Refining a nanobody against a SleB-domain cell wall hydrolase

The starting design is a nanobody that sits against a patch of helices and loops on its target, a SleB domain-containing cell wall hydrolase from Alphaproteobacteria.

Target sequence: MRVAKSKLQTAACIAAMALILTGCSMSGRHSELECMERAMYFESNRSSRDGMIAVGSVVMNRVNSNQFPDSVCGVVGQKGQFAKGILSSKMSSSALPRVQEAARAVLRGERHPLAGGAQFFHQAGYRFPYDNMHYVLVAGGNAFYEKRKSYLVTQPVPPQATEGITGR

Starting nanobody: QVQLVESGGGLVQAGDSLRLSCAASGRTSSLISMGWFRQAPGKERERVASIITFIGETDYADSVKGRFTISRDNAKRTLYLQMNTLKPEDTAVYYCAAETSSGTYYWGQGTQVTVSS

In silico complex, binder last:
């Protein structure tokens, strides 16, 4: 189940860190690179570069927004937003080099061309009754969307899955 | 929305060292890279050194490799340029710059470095 689903506790999506937070993350002691790797590893199909870059694009869209924590580790470690154990579970798959390459690419500035301002995703194939979901792409087993006022939603249904855009 | 303030410039002799600082403020979380540029009289502005903020990878112009070191103190949100073995050819106004993921650049006011022979 995808941690970033808007179905989770509504309070979890609002910047719980509205307080003057210390600039140092004490949980996990992960580098910003490692936190990005973990988001891609645990939230996406690790054989899909498009899916991993899209997850990374969502993470960075959140970092760039004042509604979310202002670091990669802050966003990825935000309670209730991503896979349980995302900052502690072992990453032992043979796909790890592909994850590491995709994470570095996003941190150098790569974004999925179709991700736009998407700050949310859920497992592809699931349907939700909300009228504020503007879908932008399906990749790596996830459907990616922006939350919009309902009258601004022009794509309320996930598009057909697309792969190969970021990898050639 | 990002402000950059350089300091540390001055007049030095050839062979001396100098350290430039750039204090960053505002929405610095959106920055993907920071760097130092310089412009000598009658010449185009050139990149001297850069760093990818999230992963710490650095790059240098050939003319300064081995002599200059870029670094960043994340806690202080400060970018540094350590300039060793300065030459008269290094005389320029040095600018701190930062790039967002959207391609927007922010620039400091510049600090003069003058290296006399």
């Amino acid at each position: 189940m995808r941690v970033a689903k808007s179905k989770l506790q509504t309070a979890a999506c609002i910047a719980a860190m509205a307080l003057i937070l210390t600039g140092c993350s004490m949980s996990g002691r992960h580098s910003e690179l490692e936190c990005m790797e973990r988001a891609m590893y645990f939230e996406s199909n690790r054989s899909s570069r498009d899916g991993m870059i899209a997850v990374g694009s969502v993470v960075m869209n959140r970092v760039n927004s004042n509604q979310f924590p202002d670091s990669v580790c802050g966003v990825v470690g935000q309670k209730g937003q991503f896979a349980k154990g995302i900052l502690s579970s072992k990453m032992s798959s043979s796909a790890l080099p592909r994850v590491q390459e995709a994470a570095r690419a996003v941190l150098r500035g790569e974004r999925h061309p179709l991700a736009g301002g998407a700050q949310f995703f859920h497992q592809a194939g699931y349907r939700f009754p909300y009228d504020n979901m503007h879908y932008v792409l399906v990749a790596g087993g996830n459907a990616f969307y922006e939350k919009r006022k309902s009258y601004l939603v022009t794509q309320p249904v996930p598009p057909q899955a697309t792969e190969g855009i970021t990898g050639r | 929305q990002v402000q950059l303030v350089e300091s540390g410039g001055g007049l030095v002799q050839a062979g001396d060292s100098l350290r430039l600082s750039c204090a960053a403020s505002g929405r610095t979380s959106s920055l993907i890279s920071m760097g130092w540029f310089r412009q000598a009289p009658g010449k185009e502005r050139e990149r001297v050194a850069s760093i990818i903020t999230f992963i710490g990878e650095t790059d240098y112009a050939d003319s300064v490799k081995g002599r200059f070191t870029i670094s960043r103190d994340n806690a202080k949100r400060t970018l540094y340029l350590q300039m060793n073995t300065l030459k008269p050819e290094d005389t320029a106004v040095y600018y701190c710059a930062a790039e967002t993921s959207s391609g927007t650049y922010y620039w400091g006011q510049g600090t003069q470095v003058t290296v006399s022979s």

Residues are numbered sequentially along each chain, with no antibody scheme. In the nanobody's CDR2, F54 rests on target E32, M60, V72 and L107, and I55 on L33, L107 and R108. I52 lies against target R108, which also forms a salt bridge with the nanobody's E57. In CDR1, S29 touches target D70, and in CDR3, S101 hydrogen-bonds to target N64. All structures and effects described here come from computation, and none from experiment.

The first design combines F54K, I55W and E57W, changing both CDR2 residues on target L107 and the acid paired with R108. Predicted affinity falls sharply, and no reliable binding pose emerges. Lost nonpolar packing, added bulk and the missing salt bridge could each contribute.

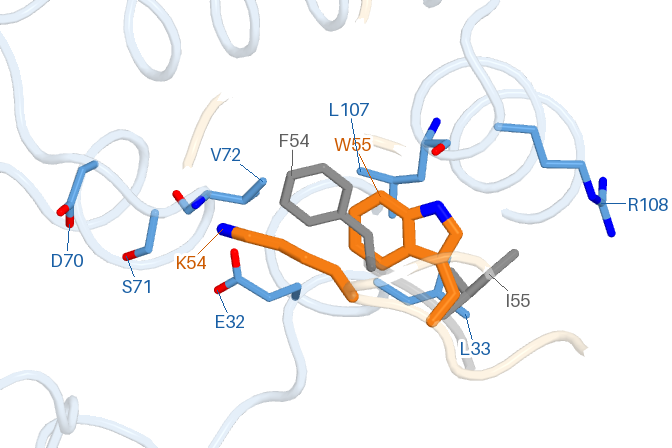
I55W and F54K laid onto the starting pose near target E32, L33, V72 and L107, with old side chains gray, new ones orange and target residues blue. In every panel, a dashed line is a polar contact in that particular model; the description keeps to bonds found in a majority of the models.

The next design makes S29M, F54I and I55Y, altering the contact with target D70 and the same pair on L107. It scores far below the start, again without a dependable pose. The CDR2 pair may be sensitive to shape, though no single replacement can be blamed.

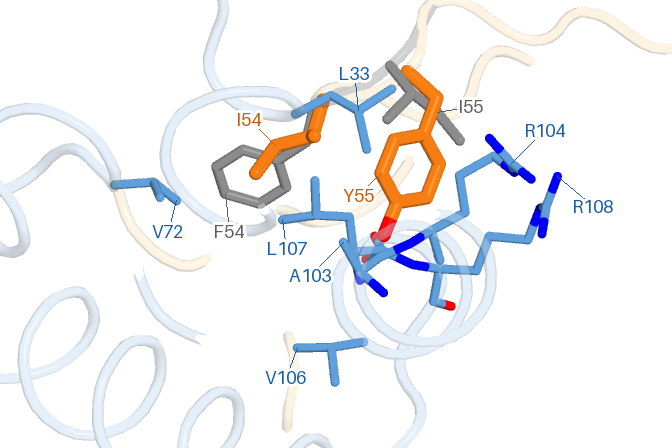
I55Y and F54I laid onto the starting pose near target L33, V72, L107 and R108.

S101I removes the CDR3 hydroxyl, from a serine that hydrogen-bonds to target N64. Predicted affinity increases greatly, and this design becomes the running best. I101 packs against target M60, V63 and N64. Elsewhere, the nanobody's I32 gains contact with L107, while I55 leaves R108. Covering the nonpolar methionine and valine is probably worth more than a hydrogen bond that water could also supply.

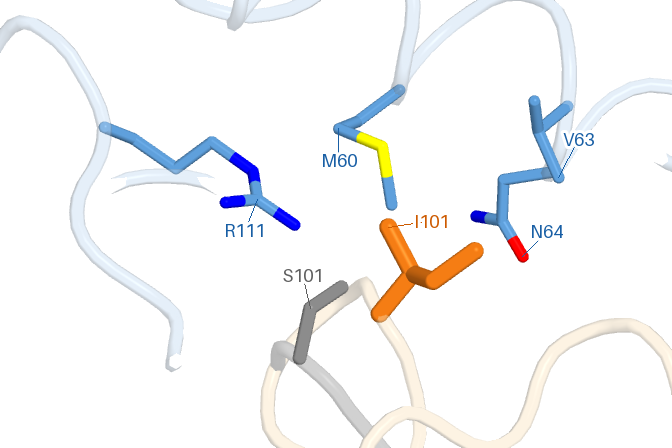
S101I beside target M60, V63, N64 and R111.

I101R puts a long, charged side chain in place of the isoleucine on target M60, V63 and N64. The replacement is expected to hurt badly. The arginine lies instead against target G109 and R111, close to a like charge. The nanobody's S29 and S30 gain hydrogen bonds, but I32 loses L107 and I55 loses L33. Repulsion and forfeited packing likely outweigh the new bonds.

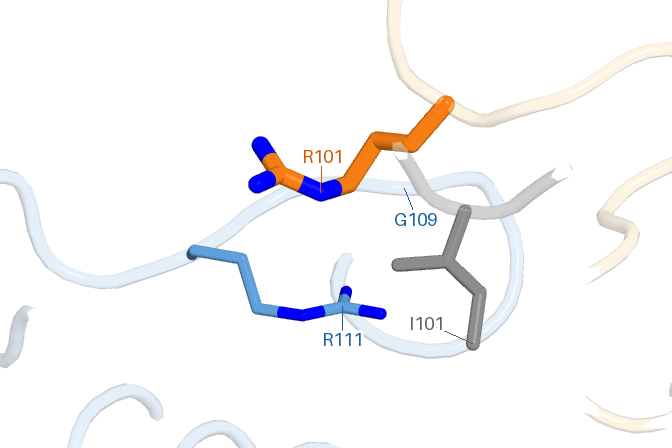
I101R near target G109 and R111, with the old binder laid onto the new pose.

I52Y enlarges a CDR2 residue that now only grazes target L107 and R108. Predicted affinity rises, so Y52 joins I101 in the running best. The tyrosine packs against R108, plausibly because a broad aromatic ring suits arginine's long stem and flat charged tip.

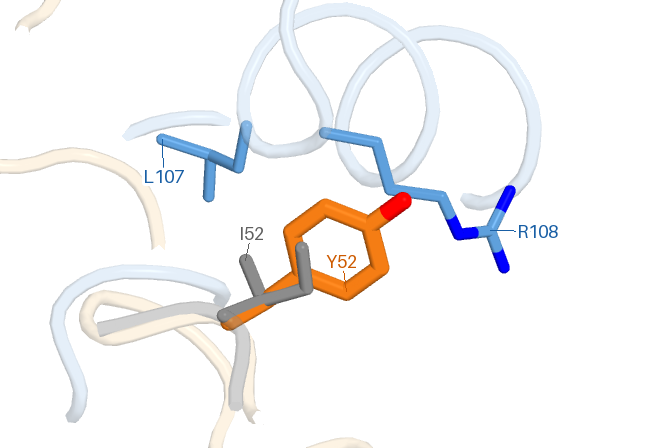
I52Y beside target L107 and R108.

F54R exchanges the ring lying on target E32, M60, V72 and L107 for a positive side chain. The design scores far below the running best. R54 forms a salt bridge with E32 and still touches M60 and L107, but loses V72. The nanobody's R27 also gives up a hydrogen bond it had been making to the backbone of target V63. In this setting, the new charge pair apparently does not repay those losses.

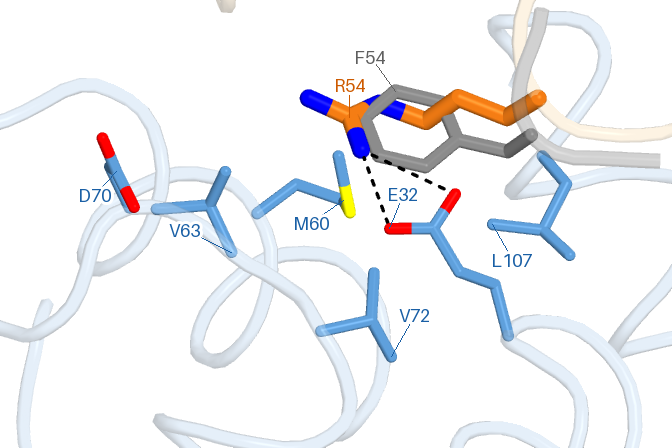
F54R among target E32, M60, V63, V72 and L107.

F54N tries a small polar residue in place of that same phenylalanine. Predicted affinity decreases steeply. N54 reaches only target E32 and L107, so it probably leaves M60 and V72 uncovered with no salt bridge in return.

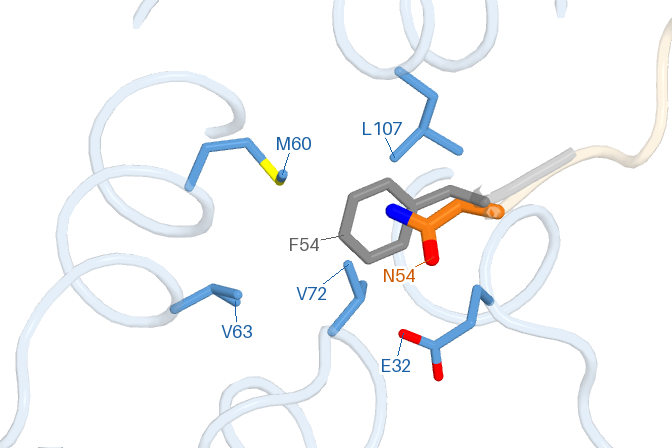
F54N among target E32, M60, V72 and L107.

In CDR1, I32F enlarges a residue that leans on target L107. This is expected to hurt. F32 spreads across target M60, L107, R108 and G109, and F54 picks up V63, but R27 loses its bond to the V63 backbone. The ring may shift neighboring loops, which would explain why wider contact brings no benefit.

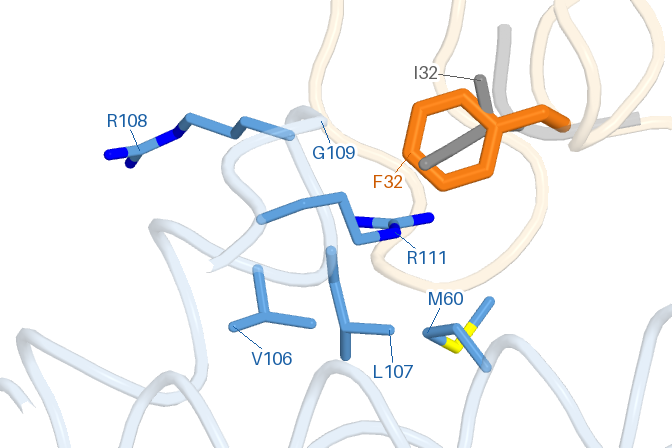
I32F beside target M60, L107, R108 and G109.

E57R reverses the charge of a glutamate that now forms salt bridges with target R104 and R108. Predicted affinity falls a long way, and the model finds no trustworthy pose. The likely cause is that attraction to these arginines has turned into repulsion.

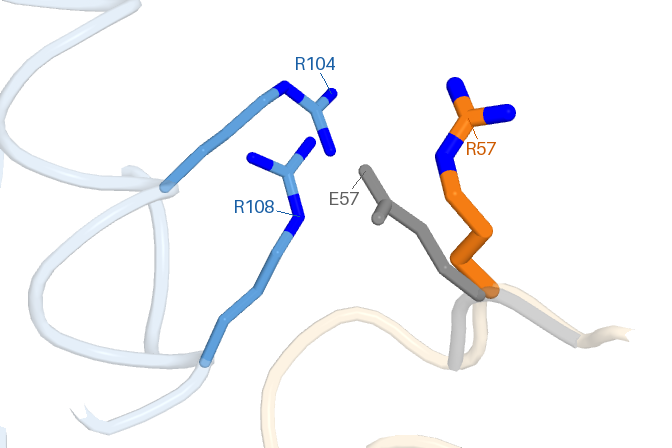
E57R laid onto the earlier pose near target R104 and R108.

I55V trims one carbon from the side chain resting on target L33 and L107. The design scores below the running best. V55 keeps L107 but no longer reaches L33, suggesting that isoleucine's extra length is needed to span the leucines.

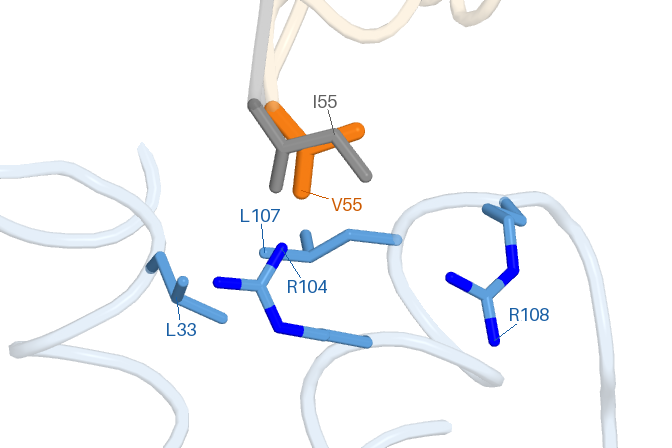
I55V beside target L33 and L107.

Another design combines I32V, Y52F and I101T, at residues that touch target L107, R108 and the M60, V63 and N64 patch, respectively. Predicted affinity decreases markedly. V32 moves from L107 to R108, F52 stays on R108, and I55 regains it. T101 only brushes M60, N64 and R111. A smaller, more polar residue at 101 is a plausible cause, but the other replacements may share the cost.

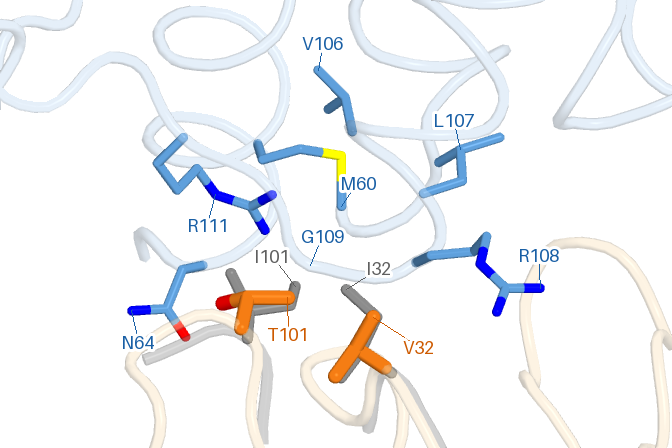
I101T and I32V near target M60, N64, L107, R108 and R111.

R27K, S30E and F54P together replace the arginine bonded to the target's V63 backbone, a serine skimming N64, and the ring on E32, M60, V72 and L107. The combination is expected to hurt severely, and its pose is uncertain. Proline both removes the aromatic ring and constrains the loop backbone, although its effect is not isolated here.

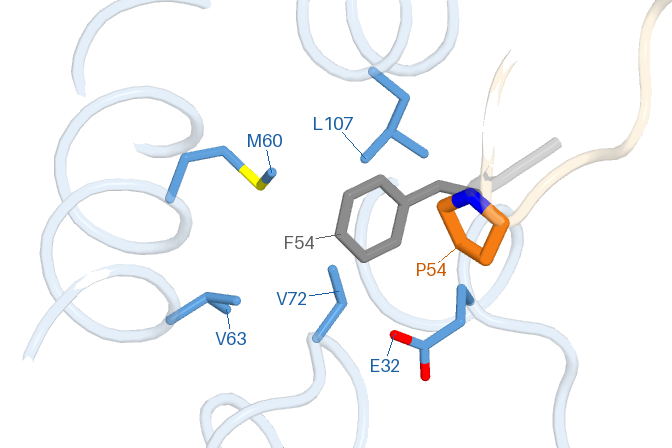
F54P laid onto the earlier pose near target E32, M60, V72 and L107.

S29G, I32L and I101V alter the residues on target D70, on L107, and on M60, V63 and N64. Predicted affinity stays about the same, and the running best is retained. G29 barely reaches V63 and D70, while L32 covers L107, R108 and G109. V101 keeps M60 and N64, and its backbone hydrogen-bonds to R111. Similar aliphatic side chains seem tolerated at 32 and 101, though gains and losses could be cancelling.

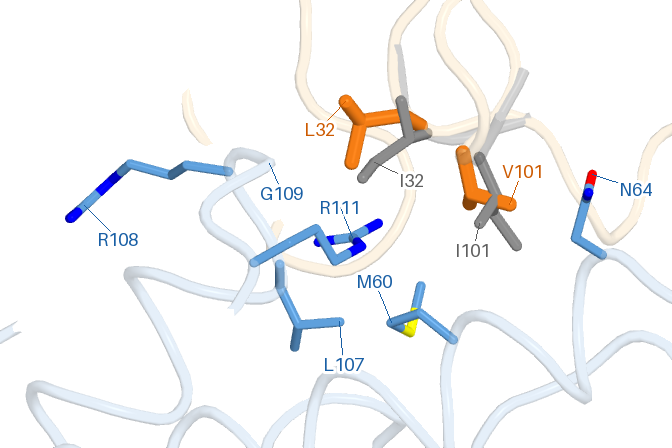
I101V and I32L near target M60, N64, L107, R108 and R111, with the old binder laid onto the new pose.

The next design makes S29K, Y52I and I101F, where the old residues meet target D70, R108 and the patch around V63. It scores far below the running best. K29 touches D70 without forming a salt bridge, I52 lies on R108, and F101 contacts M60, N64 and R111 but misses V63. R27 loses its bond to V63, and I32 loses L107. Undoing the tyrosine probably costs something, and phenylalanine may be too bulky at 101.

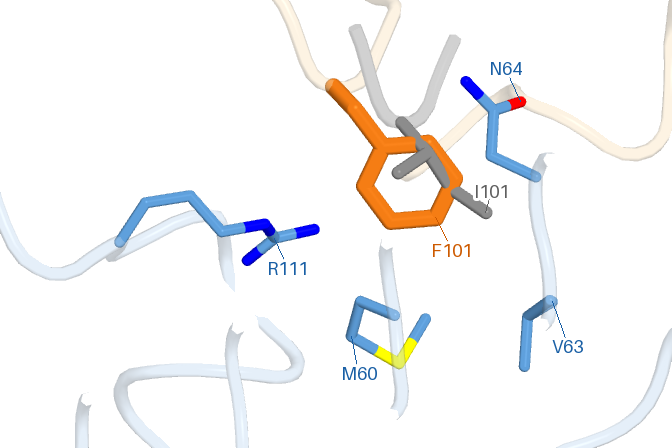
I101F among target M60, V63, N64 and R111.

S30I, T53V and F54R change a serine that just brushes target N64, a threonine with no lasting target contact, and the ring on E32, M60, V72 and L107. Predicted affinity increases, and all three replacements enter the running best. R54 packs on E32 and L107 and forms a salt bridge with E32, while R27 gains a hydrogen bond to target N66. I30 still only brushes N64, and V53 makes no steady contact. Since F54R alone scores far lower, one or both companions evidently matter. They might adjust the loops, but the contacts do not explain the reversal.

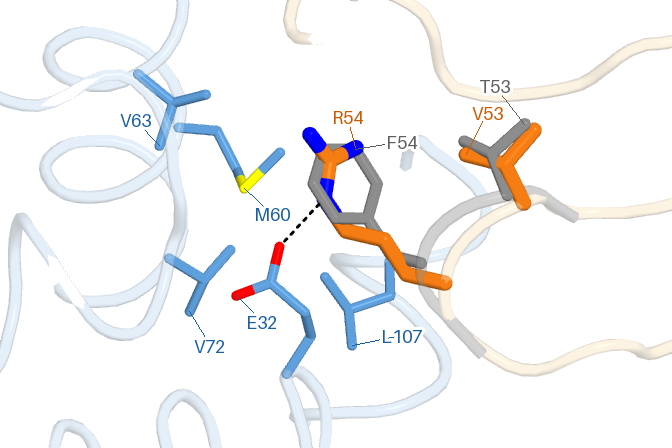
F54R and T53V near target E32, M60, V72 and L107.

This design, carrying S30I, I52Y, T53V, F54R and S101I, is the best overall. Its predicted affinity is far above that of the start, and its interface is modelled with confidence.

Final nanobody: QVQLVESGGGLVQAGDSLRLSCAASGRTSILISMGWFRQAPGKERERVASIYVRIGETDYADSVKGRFTISRDNAKRTLYLQMNTLKPEDTAVYYCAAETISGTYYWGQGTQVTVSS

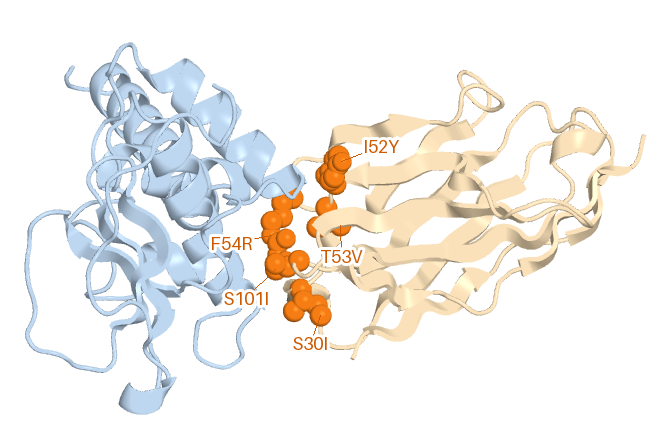
The whole final complex, with the target pale blue, the nanobody pale orange and side chains that differ from the start as orange spheres.

For this target, the predictions favor a binder with medium-sized aliphatic side chains on the nonpolar patches. That means isoleucine at 101 on target M60, V63 and N64, isoleucine at 55 spanning L33 and L107, and isoleucine at 32 on L107. Valine at 101 and leucine at 32 appear tolerable, though they were tested only together. The target's arginines call for tyrosine at 52 against R108 and glutamate at 57 to pair with R104 and R108. Position 54 favors phenylalanine, or arginine paired with target E32 when I30 and V53 accompany it. At the rim, the final model has the nanobody's R27 hydrogen-bonded to target N66 and the N64 backbone, and S29 resting on D70.

The predictions argue against positive charge at 57 or 101, an aromatic ring at 32, a shorter side chain at 55, and a small polar residue at 54 or 101. They also caution against judging a replacement by its new contacts alone, since its effect can depend on the rest of the binder.